The target was a DUF4168 domain-containing protein from Ignavibacteriota, possibly a single domain of it.

Target sequence: MKIRTVAMLLSISMFAAAFTVTGYGSSADDAMAVMKEYVETLESIKTVDDANAMKGKLQELGKKLSEMNGTEAEAQKLAEDPEFSELTQKMMNEVGRLMKDSEIGPIVTEAMQSISN

Starting nanobody binder, numbered sequentially: QVQLVESGGGLVQAGGSLRLSCAASGYTFSIGWVGWYRQAPGKERELVAGINLLIGTTYYADSVKGRFTISRDNAKNTVYLQMNSLKPEDTAVYYCAAREFYFPSIEYWGQGTQVTVSS

Co-folded model of the target and the binder:
């Protein structure tokens, strides 16, 4: 009931809640990690059997990306990070490769529905 | 930072066509979705068409299906809205908006371009 108690909770810089934080990893670090795994998964797909085997993993990783929360500052830092830029370029190249295959393309398209929606 | 600039609006007679452009600049490689919205005077902004830039799927509002086509040119970082068979009720300010594929709650908006369809 005391205002001082409320203020102390708000002034705990860690926000033990907010430590949440990020003491748990930043959203940018999480996005980098998921993106690495996403790209590696796409790169592993060479055959229809590979695509079928990896479909669930792509769906899970895409959902993780689509549900991430980040700040504009974190988004800008990722956009400026050469490693993240390279991973994004690899992802786009691999998607292009996979989409051209008449048997693999539909599987990967379905798997990627959870990203960017 | 991503910046979006719309162009291609103008005055056109009913039944005519226009092509809107949404040119993106800045750190654009992670944009995963682009949508065209419109807002007529006194009305709420509405989504007209959208495209998932990763897999190429598209969306259209019922009011524009068969008349409008969204497309993209990745080399130019530009998304287009081809508007055919225009009607007076298509008169609005048209805005493009973009989302990155990893933090989708963050949206970038253009300044808008006026489309006026005379009868």
């Amino acid at each position: 009931m005391k205002i001082r108690t409320v203020a102390m909770l708000l002034s705990i810089s860690m926000f033990a809640a907010a430590f949440t934080v990020t003491g748990y990893g930043s959203s940018a670090d999480d996005a980098m990690a998921v993106m690495k795994e996403y790209v590696e998964t796409l790169e592993s797909i060479k055959t229809v059997d590979d695509a079928n085997a990896m479909k669930g993993k792509l769906q899970e990783l895409g959902k993780k990306l689509s549900e991430m929360n980040g700040t504009e500052a974190e988004a800008q830092k990722l956009a400026e990070d050469p490693e993240f830029s390279e991973l994004t370029q690899k992802m786009m190249n691999e998607v292009g490769r996979l989409m051209k295959d008449s048997e693999i393309g539909p599987i990967v398209t379905e798997a990627m529905q959870s990203i960017s929606n | 930072q991503v910046q979006l600039v719309e162009s291609g609006g103008g005055l056109v007679q009913a039944g005519g066509s226009l092509r809107l452009s949404c040119a993106a600049s800045g750190y654009t490689f992670s944009i995963g979705w682009v949508g065209w919205y419109r807002q007529a005077p006194g009305k709420e902004r509405e989504l007209v068409a959208g495209i998932n830039l990763l897999i190429g799927t598209t969306y259209y509002a019922d009011s524009v299906k068969g008349r409008f086509t969204i497309s993209r040119d990745n080399a130019k970082n530009t998304v287009y809205l081809q508007m055919n068979s225009l009607k007076p009720e298509d008169t609005a300010v048209y805005y493009c908006a973009a989302r990155e594929f990893y933090f989708p709650s963050i949206e970038y908006w253009g300044q808008g371009t006026q489309v006026t369809v005379s009868s």

All structures and effects described here were computed, not measured by experiment.

The first mutant carried I106→L in binder CDR3, where isoleucine rested against target T71 and E72. The predicted consequence for complex formation was negligible, and the starting design remained the running best. Leucine touched only E72, suggesting that the exact branching of this side chain mattered little.

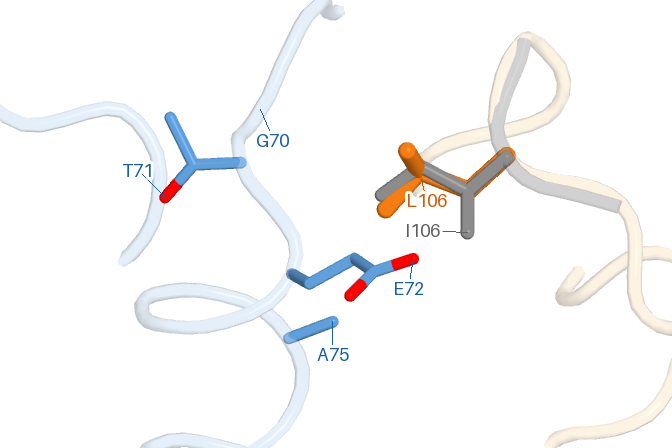
I106→L beside target T71 and E72, with the old side chain in gray, the new one in orange and target residues in blue. Here and below, any dashes link polar atoms that lie close in one sampled model; the text counts only contacts that most of the models share.

N52→L replaced a CDR2 asparagine that hydrogen-bonded to the backbone of target I115. Per the model, it probably impaired recognition severely and was discarded. The complex could not be placed reliably. Leucine has no polar side-chain atoms, so the lost backbone bond was a likely cause.

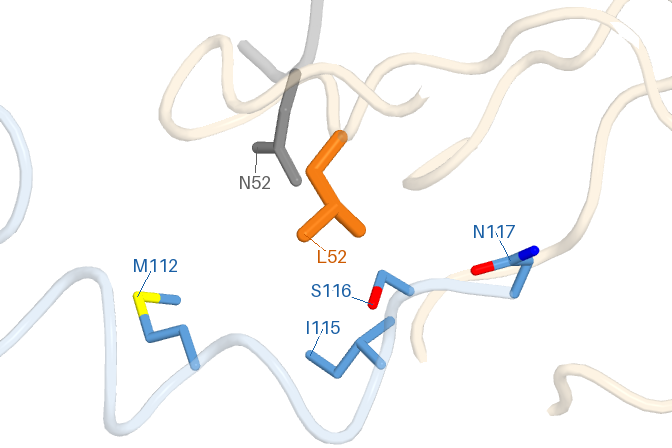
N52→L with target M112, I115, S116 and N117.

E100→L changed a CDR3 glutamate that only grazed target A75. The mutant was predicted to gain affinity and became the running best. Leucine also just brushed A75, while binder Y27 gained a hydrogen bond to target Q76 and binder L54 lost contact with target M92. Removing a negative charge near an acidic stretch of the target may have helped, but the direct contacts did not explain the gain.

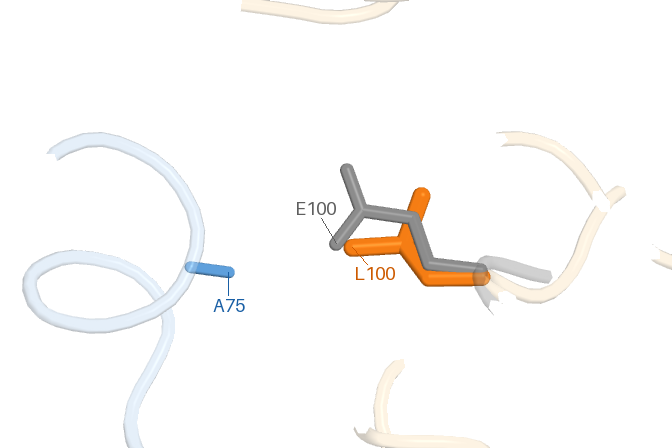
E100→L with target A75.

P104→I replaced the CDR3 proline lying against target S66. Computed affinity turned out much lower, and proline was retained. Isoleucine still reached S66, but the binder shifted and its Y27 lost target Q76 and A79. Proline restricts the backbone and may have held the loop in a shape suited to the target.

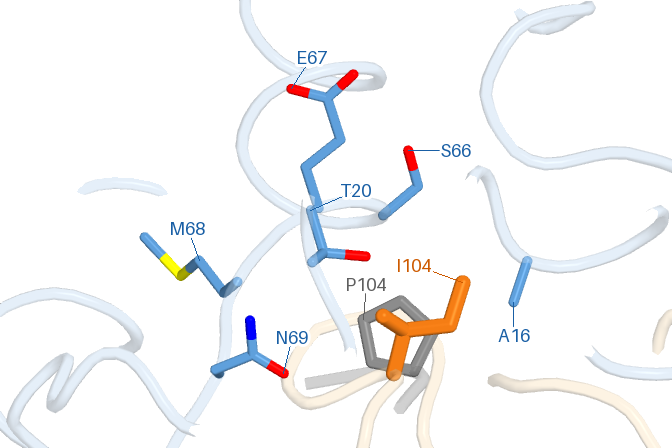
P104→I near target S66, E67, M68 and N69, with the old binder superimposed on the new pose.

L54→Y enlarged a CDR2 residue that contacted target I115. When it was introduced into the running best, modelled binding was essentially unchanged, so leucine stayed. Tyrosine lay against target M91 and M92 instead, apparently trading one hydrophobic contact for another of similar value.

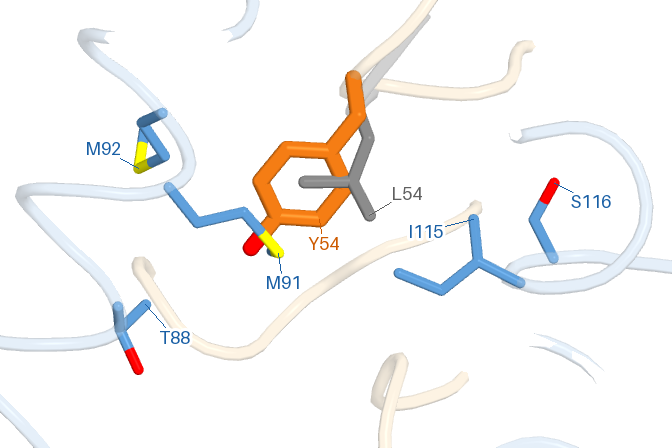
L54→Y with target M91, M92 and I115.

I55→E altered the neighbouring CDR2 residue, which nestled against target M99, M112 and Q113. Relative to the running best, predicted affinity was far lower, and the substitution was dropped. No dependable binding arrangement emerged. A carboxylate between methionines would probably lose its water without finding a compensating charge.

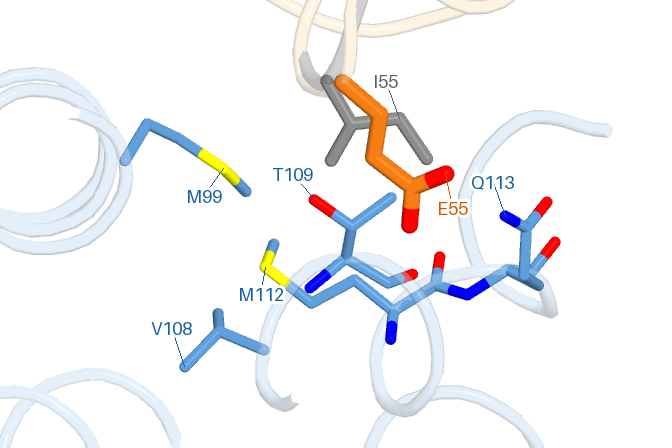
I55→E near target M99, M112 and Q113, with the mutant overlaid on the earlier pose.

F103→E replaced a CDR3 ring that spread across target S27, A31, M68, N69, G70, E74, A75 and L78. The computed consequence for complex formation was a large loss, and phenylalanine was kept. The binder's position became uncertain. Glutamate probably both removed nonpolar surface and brought a like charge near target E74.

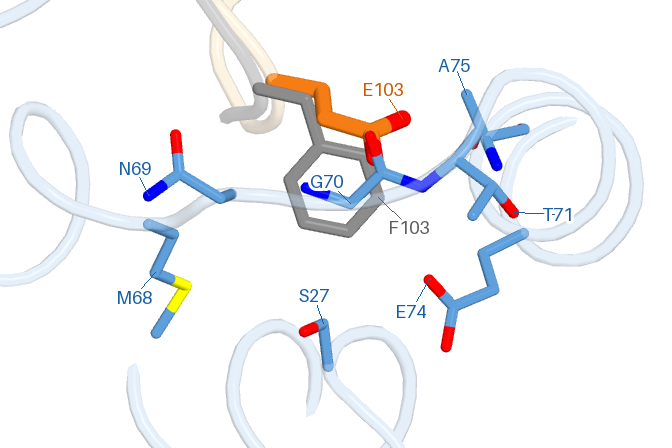
F103→E near target M68, G70, E74 and A75, with the mutant overlaid on the earlier pose.

Y108→K changed a CDR3 tyrosine that made only marginal contact with target E72. According to the model, it probably weakened recognition drastically, and it was not adopted. Although lysine might have paired with E72, no reliable complex was obtained. So light a contact did not account for the loss; the ring may have supported the binder's own loop.

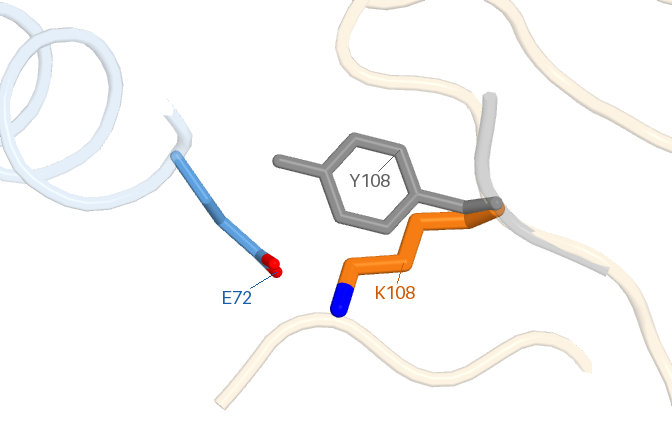
Y108→K beside target E72, with the mutant overlaid on the earlier pose.

F103→A cut back the ring that covered target M68–G70 and the adjoining helix. The mutant was expected to lose much of its affinity and was set aside. Alanine scarcely reached target N69, G70 and A75, and the binder shifted. Since no charge was added, this suggested that the site needed filling with a sizeable side chain.

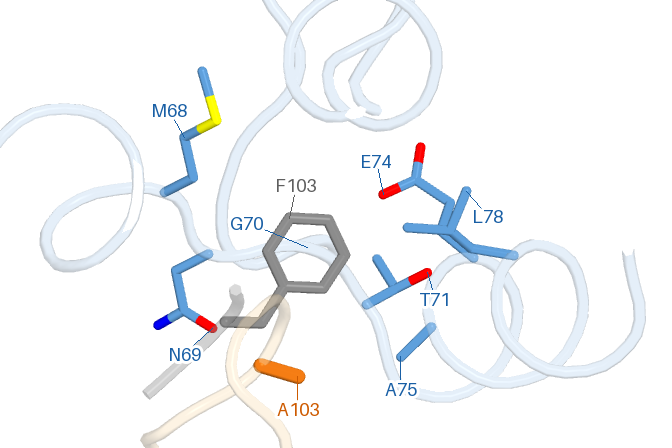
F103→A with target M68, N69, G70, A75 and L78.

Y27→I replaced a CDR1 tyrosine that hydrogen-bonded to target Q76 and leaned on A79. Predicted affinity turned out about the same, and tyrosine remained. Isoleucine kept only the A79 contact, implying that the hydrogen bond contributed little.

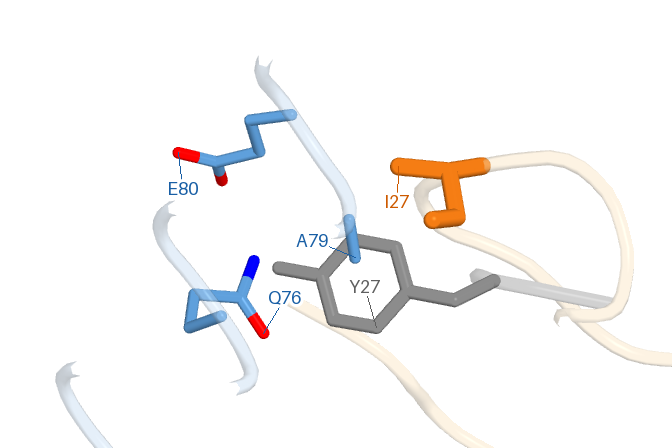
Y27→I with target Q76, A79 and E80.

N52→T shortened the CDR2 residue that, in the running best, hydrogen-bonded to target N117 as well as the I115 backbone. With this substitution, modelled binding was weakened, and asparagine was retained. Threonine touched target S116 but formed neither bond. Together with the leucine mutant, this suggested a need for the reach and polarity of the asparagine amide.

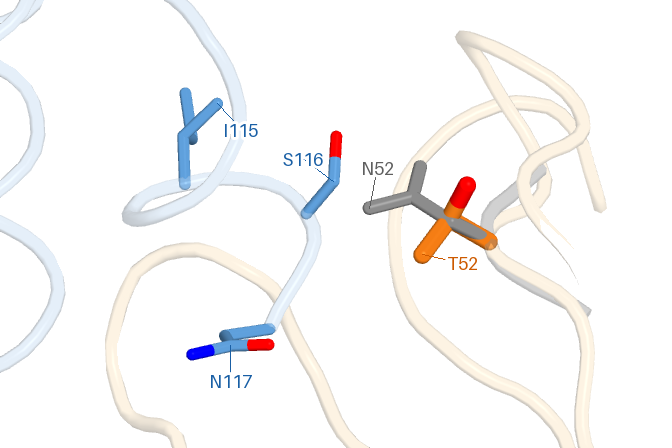
N52→T with target I115, S116 and N117.

Y102→F removed the hydroxyl from a CDR3 tyrosine that lay against target A75, L78 and F84 and hydrogen-bonded to the A75 backbone. Predicted affinity was higher than that of the running best, and the substitution was carried forward alongside E100→L. Phenylalanine gave up the bond but kept the packing and added target A79, while binder L54 gained target M91 and M92. This hydrophobic site probably suited a wholly nonpolar ring better.

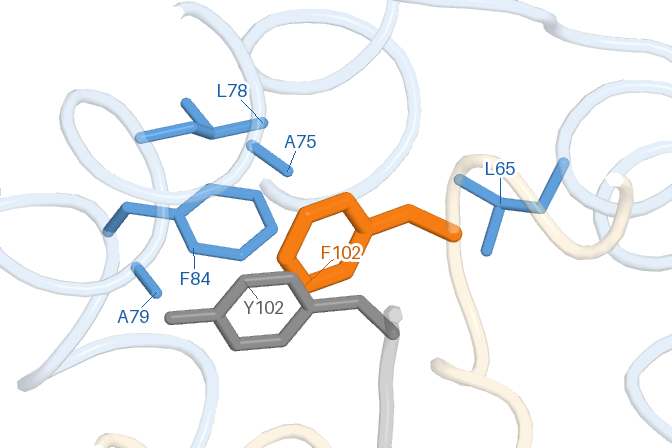
Y102→F with target A75, L78, A79 and F84.

F103→M exchanged the CDR3 ring, now touching target S27, M68–G70, E74 and A75, for a flexible chain. No clear difference in complex formation was predicted, and phenylalanine stayed. Methionine retained M68–G70 and A75. Given the glutamate and alanine results, nonpolar bulk seemed to matter more here than aromaticity.

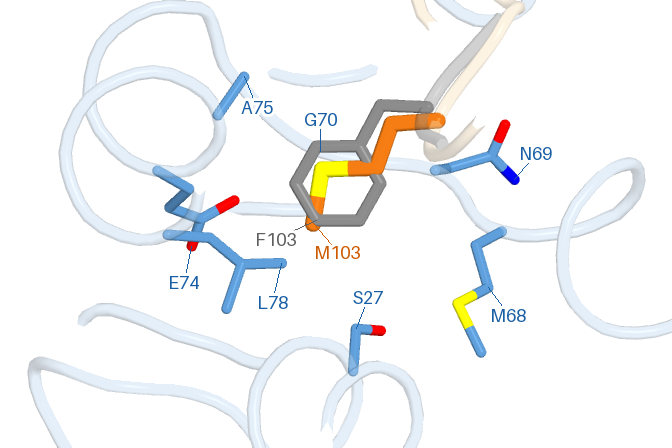
F103→M with target M68, N69, G70, E74 and A75.

F101→D replaced a CDR3 ring seated among target M35, F84, T88, M91 and I115. Per the model, recognition was probably greatly impaired, and the mutant was abandoned. The binder moved, leaving aspartate only faintly in touch with target L65 and S66. A small, charged side chain could presumably neither fill this hydrophobic pocket nor tolerate burial in it.

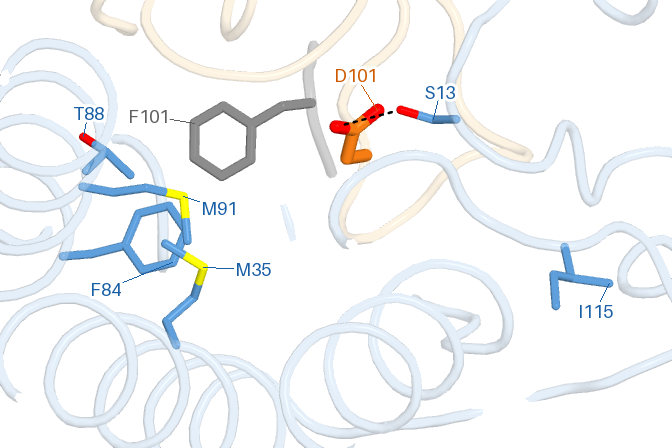
F101→D with target M35, F84, T88, M91 and I115.

F29→D changed a CDR1 phenylalanine that by this stage only skimmed target T88. The mutant was predicted to gain affinity and became the running best. Aspartate was equally peripheral; elsewhere, the backbone of binder Q1 gained a hydrogen bond to target E72, and binder F102 lost target A79. These contacts offered no clear explanation, although a largely exposed position would accommodate charge more easily than the pocket around binder F101.

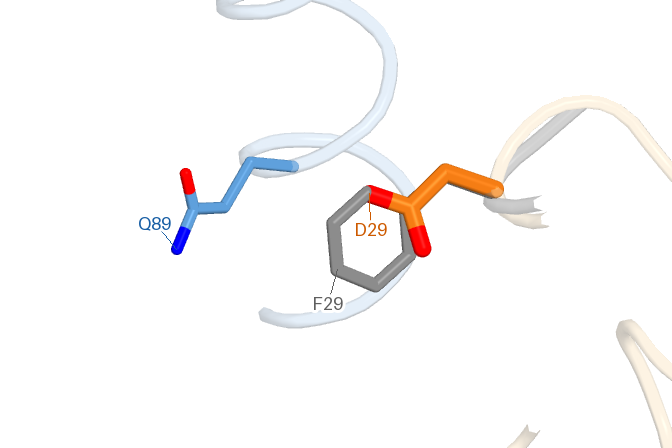
F29→D with target Q89.

I106→L was tested again in this background, where the CDR3 isoleucine contacted only target T71. Computed affinity again turned out unchanged, and isoleucine was kept. Leucine made the same contact, consistent with the two isomers being interchangeable here.

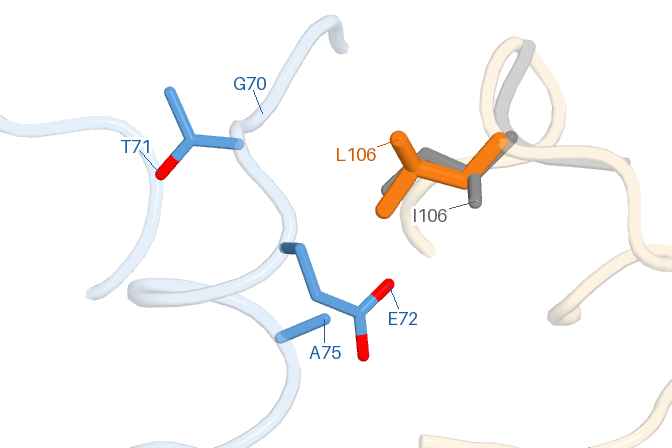
I106→L with target G70, T71, E72 and A75.

F102→W enlarged the CDR3 ring lying against target A75, L78 and F84. Introduced into the running best, it weakened predicted binding and was not kept. Tryptophan held those contacts and added target A79, but binder F101 lost target F84 and binder F103 lost target N69. The larger ring may have displaced its neighbours, making phenylalanine the best fit of the aromatics tried.

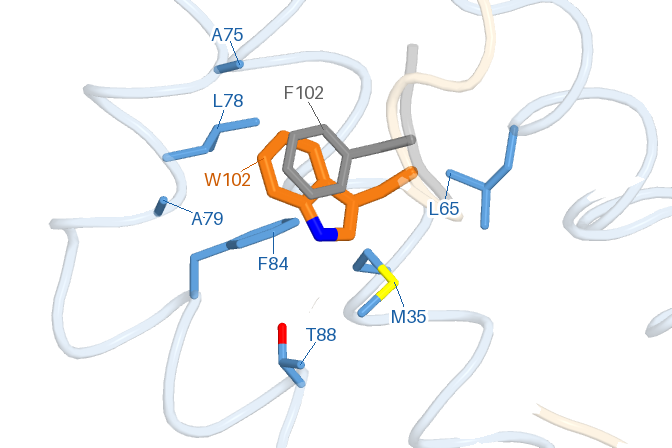
F102→W with target A75, L78, A79 and F84.

The best design overall carried F29→D + E100→L + Y102→F. It was predicted to bind far better than the starting design, and its interface was modelled with confidence.

Final binder sequence: QVQLVESGGGLVQAGGSLRLSCAASGYTDSIGWVGWYRQAPGKERELVAGINLLIGTTYYADSVKGRFTISRDNAKNTVYLQMNSLKPEDTAVYYCAARLFFFPSIEYWGQGTQVTVSS

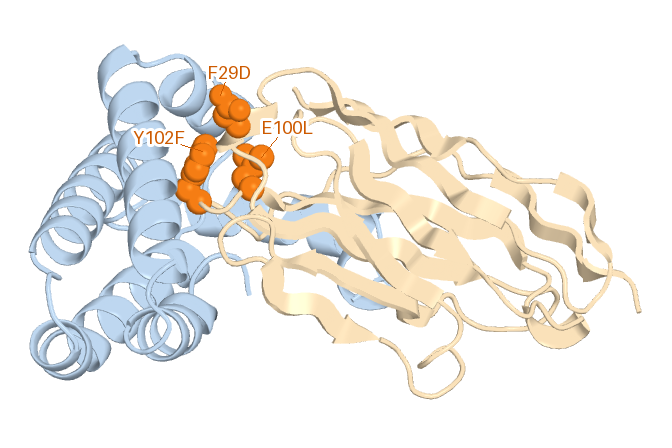
The whole final complex, with the target in pale blue, the binder in pale orange and side chains that differ from the start as orange spheres.

Overall, the predictions favored a hydrophobic CDR3 set against the target's helices. This meant phenylalanine at binder 101 for the pocket around target M35, F84 and M91, phenylalanine rather than tyrosine or tryptophan at 102, and a bulky nonpolar residue, phenylalanine or methionine, at 103. Binder P104 and Y108 were best preserved, possibly for loop shape. In CDR2, the predictions favored asparagine at 52 to bond with the target I115 backbone, and isoleucine at 55 against target M99 and M112.

Binder positions 27, 54 and 106 tolerated the hydrophobic alternatives tried, while the lightly contacting positions 29 and 100 did better with aspartate and leucine, respectively. The changes predicted to be most harmful were acidic residues at binder 55, 101 or 103, alanine at 103, leucine at 52, isoleucine at 104 and lysine at 108.